Designing an antibody Fv against Paenibacillus cytochrome c-550

A methionine in a loop of Paenibacillus cytochrome c-550 lies at the centre of this site, where both variable domains of the antibody, VH and VL, close around it.

Target sequence: MKWTKWTAVILIAIAVAGCGSKAEPNGLEASGSTISKEEVAENTIYKSNCLSCHGAQLEGNMGPALSTIGAKKSKDEIVQIIEDGKGRMSGFKNRLKEEEIHSLAEWLADKK

Starting design: VH: EVQLVESGGGLVQPGGSLRLSCAASGFTINYYSIHWVRQAPGKGLEWVAAIFANLGQTYYADSVKGRFTISADTSKNTAYLQMNSLRAEDTAVYYCSRFDNKPNGTVWGQGTLVTVSS VL: DIQMTQSPSSLSASVGDRVTITCRASQDTDGNFAWYQQKPGKAPKLLIYSASSLQSGVPSRFSGSRSGTDFTLTISSLQPEDFATYYCQQTDWFSVTFGQGTKVEIK

Structure prediction before any mutation:
Amino acid sequence: MKWTKWTAVILIAIAVAGCGSKAEPNGLEASGSTISKEEVAENTIYKSNCLSCHGAQLEGNMGPALSTIGAKKSKDEIVQIIEDGKGRMSGFKNRLKEEEIHSLAEWLADKK
Amino acid sequence: EVQLVESGGGLVQPGGSLRLSCAASGFTINYYSIHWVRQAPGKGLEWVAAIFANLGQTYYADSVKGRFTISADTSKNTAYLQMNSLRAEDTAVYYCSRFDNKPNGTVWGQGTLVTVSS
Amino acid sequence: DIQMTQSPSSLSASVGDRVTITCRASQDTDGNFAWYQQKPGKAPKLLIYSASSLQSGVPSRFSGSRSGTDFTLTISSLQPEDFATYYCQQTDWFSVTFGQGTKVEIK
Repeated sequence: MKWTKWTAVILIAIAVAGCGSKAEPNGLEASGSTISKEEVAENTIYKSNCLSCHGAQLEGNMGPALSTIGAKKSKDEIVQIIEDGKGRMSGFKNRLKEEEIHSLAEWLADKK
Repeated sequence: EVQLVESGGGLVQPGGSLRLSCAASGFTINYYSIHWVRQAPGKGLEWVAAIFANLGQTYYADSVKGRFTISADTSKNTAYLQMNSLRAEDTAVYYCSRFDNKPNGTVWGQGTLVTVSS
Repeated sequence: DIQMTQSPSSLSASVGDRVTITCRASQDTDGNFAWYQQKPGKAPKLLIYSASSLQSGVPSRFSGSRSGTDFTLTISSLQPEDFATYYCQQTDWFSVTFGQGTKVEIK
């Protein structure tokens, strides 16, 4: 009886081995989707200005993750943060053109 | 295959200067921060400096500010630590490091020994 | 600046013991938290990143956890090769802070 349960637990544990990727990996949709390196690499403004602190897949590094920032902040709020900075993040209004900041903010606002 | 290799350590007298190099391979330093971390004999790890080459930004620990300069040559994929006005308390193994918040994202060099002694 | 208070500064334990090392950060940051192992004459080796994620190739007896500003490294069953000094690390945008280290000695 214990051994039968142990054998079943081992099979369940193998299925749960995807726990880091989802306990039931049969179509659970990750909100905000996994952000590909290729998508991020195509955003040259992000790559050149943001990636070293926020990560090659928006996962965070020296600074916080941005992978779901659009669920927390509007485009206009993101524009203001990029322009003026926040906390230890310096502002970019003297470094990037207005249209570059708005394009970056639009792109980030889509990350939910 | 991602590596950092330090060089340039040695024996130097107090008040002297030394330049350390950190050669990167397997990745491009443009898109990462590169850090120097030192460890005095029998002591813990002490962060020294950082460079964000893409941003042109450098940062220093208070203990080295004004004496040390971190720089990068992205065409050589190499960071440098220029150490001036060296003191006995600067004696340490100097590591260069990349910190990245993912599997295999963090890289340390082997370290290079700097000895500041009369 | 962030201060990392690591405890204990040293400990002795037997093979097979559960070992717990703690770090307290003086404040939360937007950065990341890591644990390192260092053996004499070697560079630090990453064990845990993002407070609780196990680095590739690190044995599963190592684990990390977080409660607020309190961070814990656990070795569930100490092995002879685990004799080393352990450091916590926290990043804060442009700077990095290490704990003072914990020397683990095998009885």

Every structure and every effect on binding described here is computed, not measured. Numbering runs sequentially along each chain rather than by an antibody scheme. Binder residues carry VH or VL, and unprefixed residues belong to the target.

At the start, that methionine, Met62, touches VH His35, VH Phe52 and VL Thr91. VL Trp93 hydrogen-bonds to it backbone to backbone and lies against Cys53, His54, Gly63, Pro64, Arg88 and Met89. Each mutant is built on and compared with the best design so far, called the reference.

The first mutant combines VH P103E, at a CDR-H3 proline without steady contact, and VL N32Q, at a CDR-L1 asparagine grazing Asn61. It behaves in prediction as a badly compromised binder and is dropped. VH Glu103 finds no partner, while VL Gln32 meets Gly60 and Asn61. The pose shifts, separating VL Asp92 from Arg88 and VL Trp93 from His54, which may explain the loss.

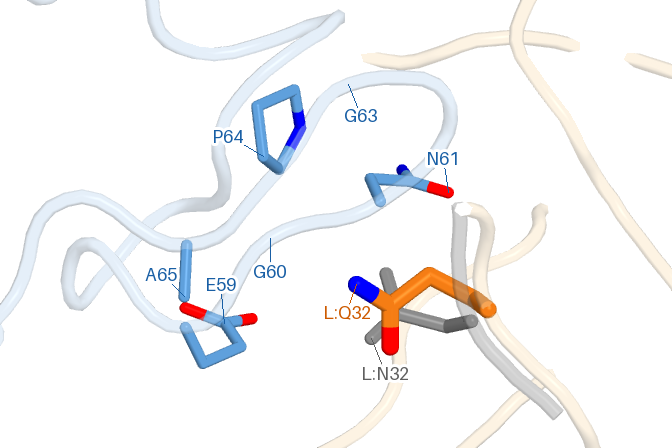
VL N32Q beside Gly60 and Asn61, with the old side chain gray, the new one orange and target residues blue. These views use one predicted model apiece and draw its polar contacts as dashes; some don't hold up in repeat predictions, and the text doesn't count them.

VL N32D changes the same asparagine, while VL D92Q replaces the CDR-L3 aspartate salt-bridged to Arg88. The pair appears highly detrimental to predicted binding. No reliable complex emerges, so new contacts are unknown, though an added acid near Glu59 could be repelled.

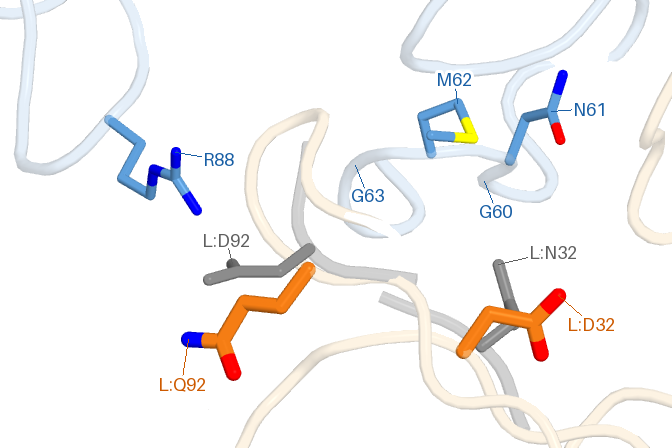
VL D92Q and VL N32D with Asn61, Met62 and Arg88.

VH L55A shortens a CDR-H2 leucine resting on Asn49 and Phe92, and VH N101D charges a CDR-H3 asparagine skimming Glu59, Gly60 and Asn61. The computed call is strongly unfavorable. The Fv cannot be placed with confidence, and either lost hydrophobic contact or repulsion from Glu59 might contribute.

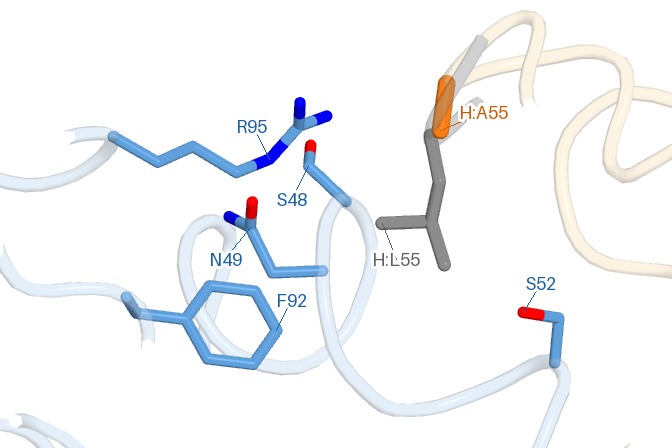
VH L55A with Asn49 and Phe92.

VH F52W enlarges the CDR-H2 ring against Ser52, Cys53 and Met62, while VH F99N replaces a CDR-H3 residue whose backbone hydrogen-bonds to Asn61. The mutant is modelled as a much poorer binder, with an uncertain pose. Tryptophan may crowd Met62, or losing the CDR-H3 ring may unsettle that loop.

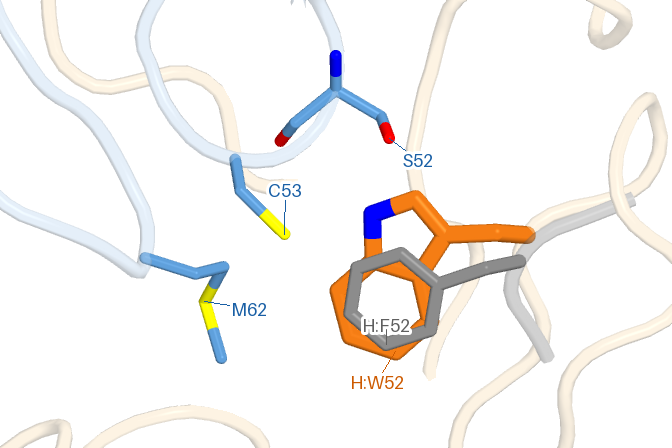
VH F52W with Ser52, Cys53 and Met62.

VH L55F makes the leucine on Asn49 and Phe92 aromatic, and VL D30S trims a CDR-L1 aspartate touching Pro64. Together they appear very harmful to predicted binding. No dependable geometry shows why, although a rigid ring need not fit where a branched chain does.

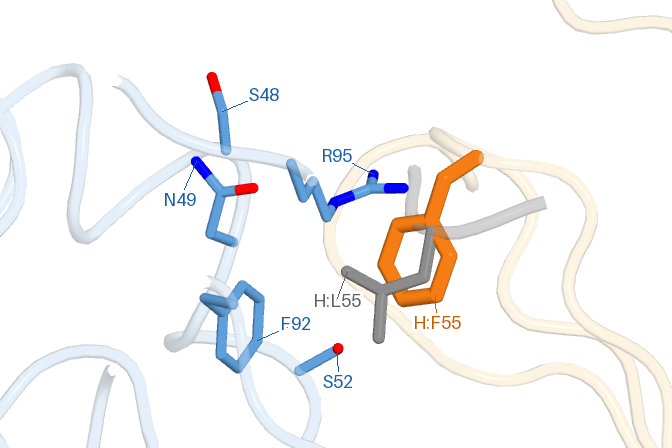
VH L55F with Asn49, Phe92 and Arg95.

VH S33F enlarges a CDR-H1 serine just reaching Ser52 and Met62, and VH N101T alters the asparagine skimming Glu59 through Asn61. The predicted verdict is heavily unfavorable, with no settled pose. Phenylalanine may lack room beside the already surrounded Met62.

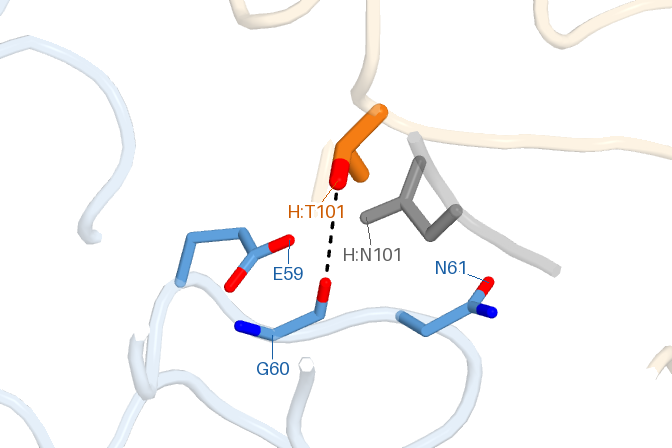
VH N101T with Glu59, Gly60 and Asn61.

VH P103E returns at the unengaged proline, now with VL D92N at the aspartate paired with Arg88. This mutant behaves as an improved binder in prediction and becomes the reference. VH Glu103 forms a salt bridge with Lys37, while VL Asn92 loses the bridge to Arg88 but still leans on it. VH Tyr31 gains Ser48, VH Tyr32 gains Leu51, and VH Asn101 hydrogen-bonds to the Gly60 backbone, although VH Leu55 loosens from Asn49. The new charge pair and broader VH contact probably outweigh the losses.

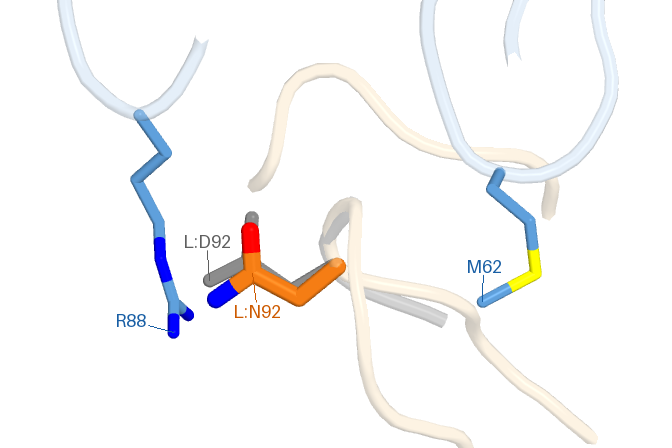
VL D92N with Met62 and Arg88.

VH F99R replaces the phenylalanine whose backbone bonds to Asn61, and VL D30E lengthens the aspartate on Pro64. They appear severely detrimental to computed binding. The placement is unresolved, but putting a charge in place of a possibly buried ring could be costly.

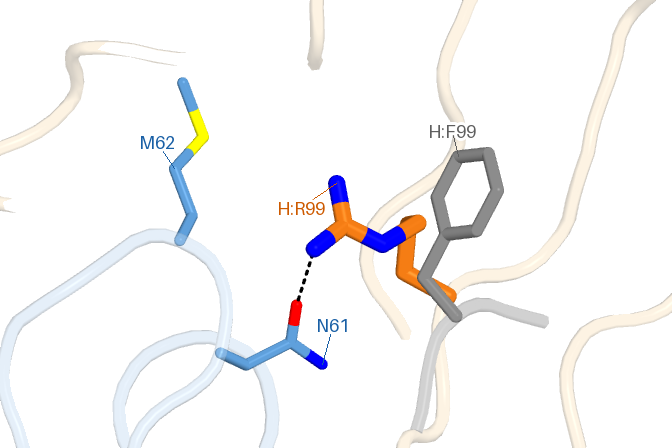
VH F99R with Asn61 and Met62.

VH Y31T removes a CDR-H1 ring lying on Lys47 and Ser48, while VH F52Y adds a hydroxyl to the ring against Cys53 and Met62. The predicted effect is strongly unfavorable, and no trustworthy complex results. Threonine may cover too little of the target helix, or the hydroxyl may be buried without a partner.

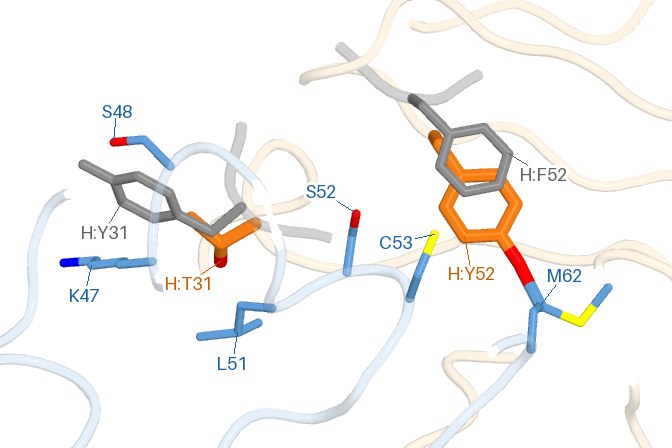
VH F52Y and VH Y31T with Lys47, Ser48, Cys53 and Met62.

VH Y31R changes that same tyrosine, and VL F94R changes a CDR-L3 phenylalanine resting on Arg88. The mutant is predicted to be a far weaker binder. Its contacts cannot be assigned, but repulsion is plausible because the new arginines would face Lys47 and Arg88.

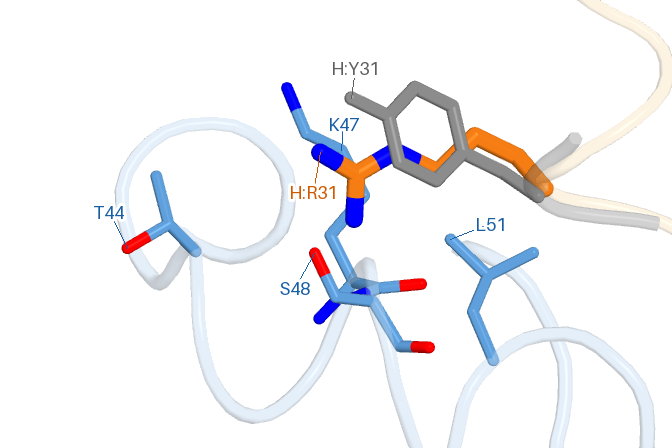
VH Y31R with Lys47, Ser48 and Leu51.

VH D100G removes a CDR-H3 acid close to Glu59, and VL N32Q extends the asparagine that now lies against Asn61 and shares a backbone hydrogen bond with it. The pair appears beneficial to predicted binding and joins the reference. VH Gly100 only brushes Asn61, while VL Gln32 covers Gly60 and Asn61. New hydrogen bonds link VH Glu103 to Gln57 and VH Asn104 to Lys37. Relief of repulsion likely lets CDR-H3 settle. Both mutations of the first mutant are now present, which suggests that their value depends on the residues around them.

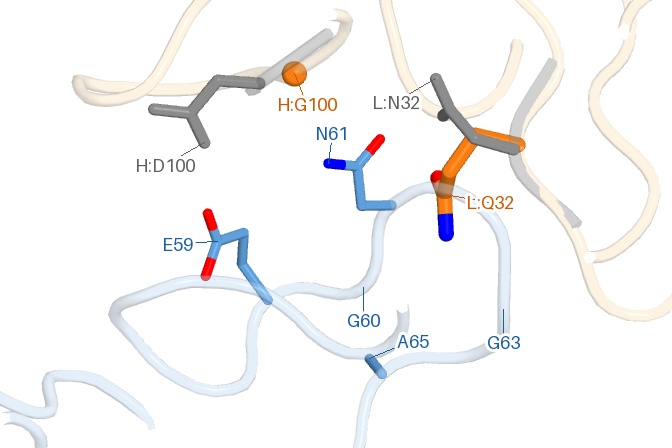
VL N32Q and VH D100G with Glu59, Gly60 and Asn61.

VH Y31K replaces the tyrosine on Lys47 and Ser48, whose backbone now also bonds to Ser52. VH L55R replaces the leucine lightly touching Asn49, Ser52 and Arg95. The computed call is sharply unfavorable, with no convincing pose. Lys47 and Arg95 may repel the added positive charges.

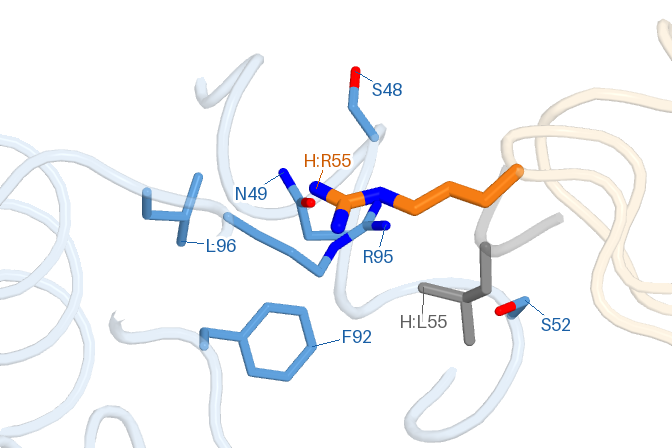
VH L55R with Asn49, Ser52 and Arg95.

VH L55W enlarges that leucine, and VL Q32Y replaces the glutamine on Gly60 and Asn61. The mutant behaves as a greatly compromised binder in the model. The pose moves, with VH Trp55 meeting Gly18 and Asn49, and VL Tyr32 keeping Asn61 but losing Gly60. The bulkier rings may push the Fv out of register, and VH Lys102 also loses contact with Glu59.

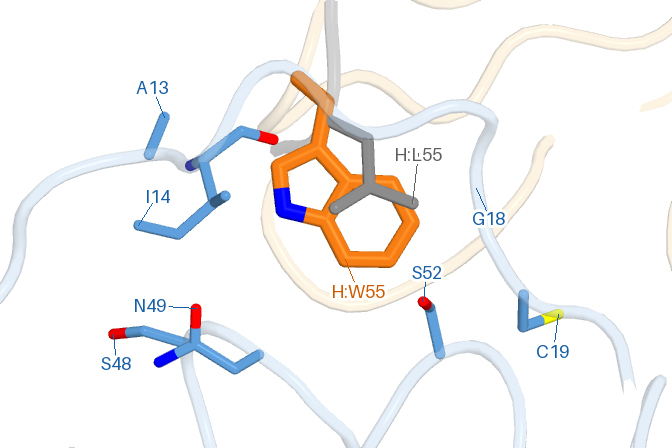
VH L55W with Gly18 and Asn49.

VH L55R, again at the leucine near Arg95, comes with VH N104D, at a CDR-H3 asparagine hydrogen-bonded to Lys37, Gln57 and Glu59. The combination appears very damaging to predicted binding. No firm pose is found, and arginine near Arg95 is again a plausible cause.

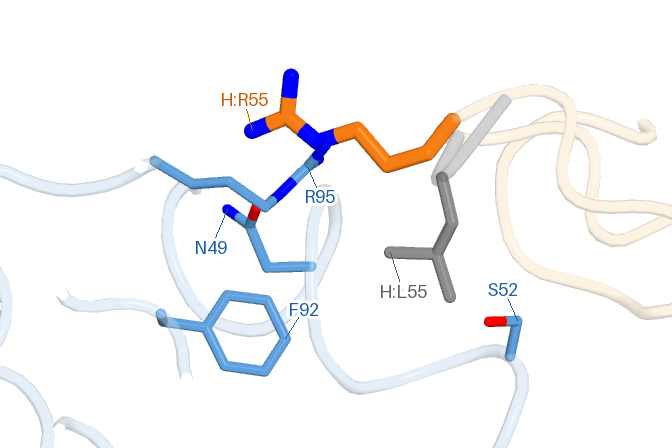
VH L55R with Phe92 and Arg95.

VH N104D, at the same hydrogen-bonding asparagine, is next paired with VL S95E, at a CDR-L3 serine grazing Met62 and Arg88. The computed call is favorable, and both are kept. VH Asp104 forms a salt bridge with Lys37 and VL Glu95 forms one with Arg88, while VH Lys102 and VH Glu103 add contacts with Gln57. Complementary charge likely drives the gain, which also points to VH L55R as the previous mutant's problem.

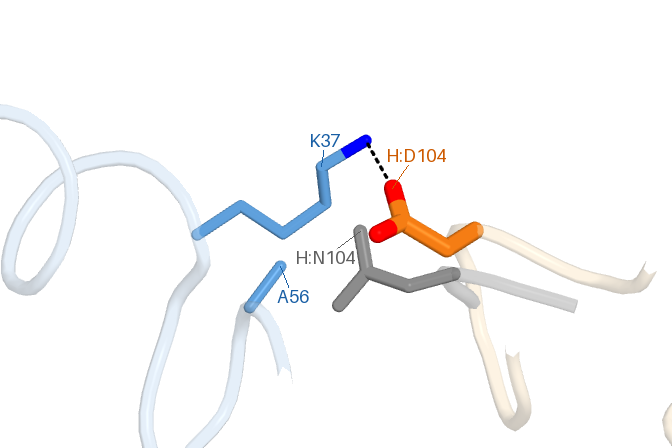
VH N104D with Lys37 and Ala56.

This mutant is the best overall and is predicted to bind far better than the start. It carries D100G, P103E and N104D in VH, and N32Q, D92N and S95E in VL.

Final design: VH: EVQLVESGGGLVQPGGSLRLSCAASGFTINYYSIHWVRQAPGKGLEWVAAIFANLGQTYYADSVKGRFTISADTSKNTAYLQMNSLRAEDTAVYYCSRFGNKEDGTVWGQGTLVTVSS VL: DIQMTQSPSSLSASVGDRVTITCRASQDTDGQFAWYQQKPGKAPKLLIYSASSLQSGVPSRFSGSRSGTDFTLTISSLQPEDFATYYCQQTNWFEVTFGQGTKVEIK

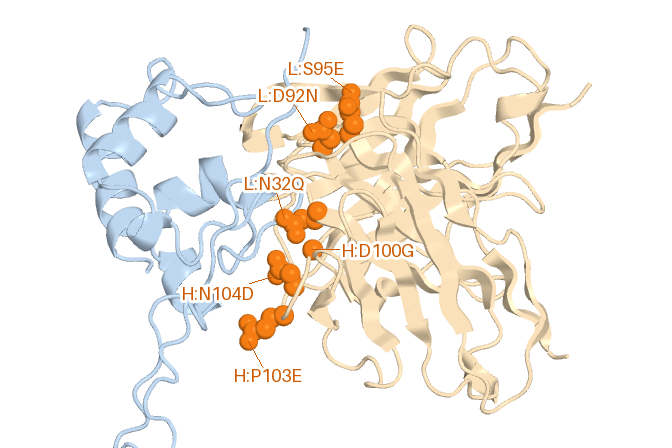
The final complex, with the target pale blue, the binder pale orange and side chains that differ from the start as orange spheres.

Because the mutations come in pairs, preferences at single positions remain inferences. The predictions favor a largely aromatic core around Met62, formed by VH His35, VH Phe52, VL Thr91, VL Trp93 and VL Val96. Around it they favor rings at VH Tyr31, VH Phe99 and VL Phe94, the medium-sized hydrophobic VH Leu55 against Phe92, and neutral amides at VH Asn101 and VL Gln32 along the Gly60 loop. At the edges they favor acids facing the target's bases, with VH Glu103 and VH Asp104 at Lys37, and VL Glu95 beside a neutral VL Asn92 at Arg88.

They disfavor an acid at VH position 100 or 101 next to Glu59, positive side chains facing Lys47, Arg88 or Arg95, and extra bulk at VH positions 33, 52 and 55.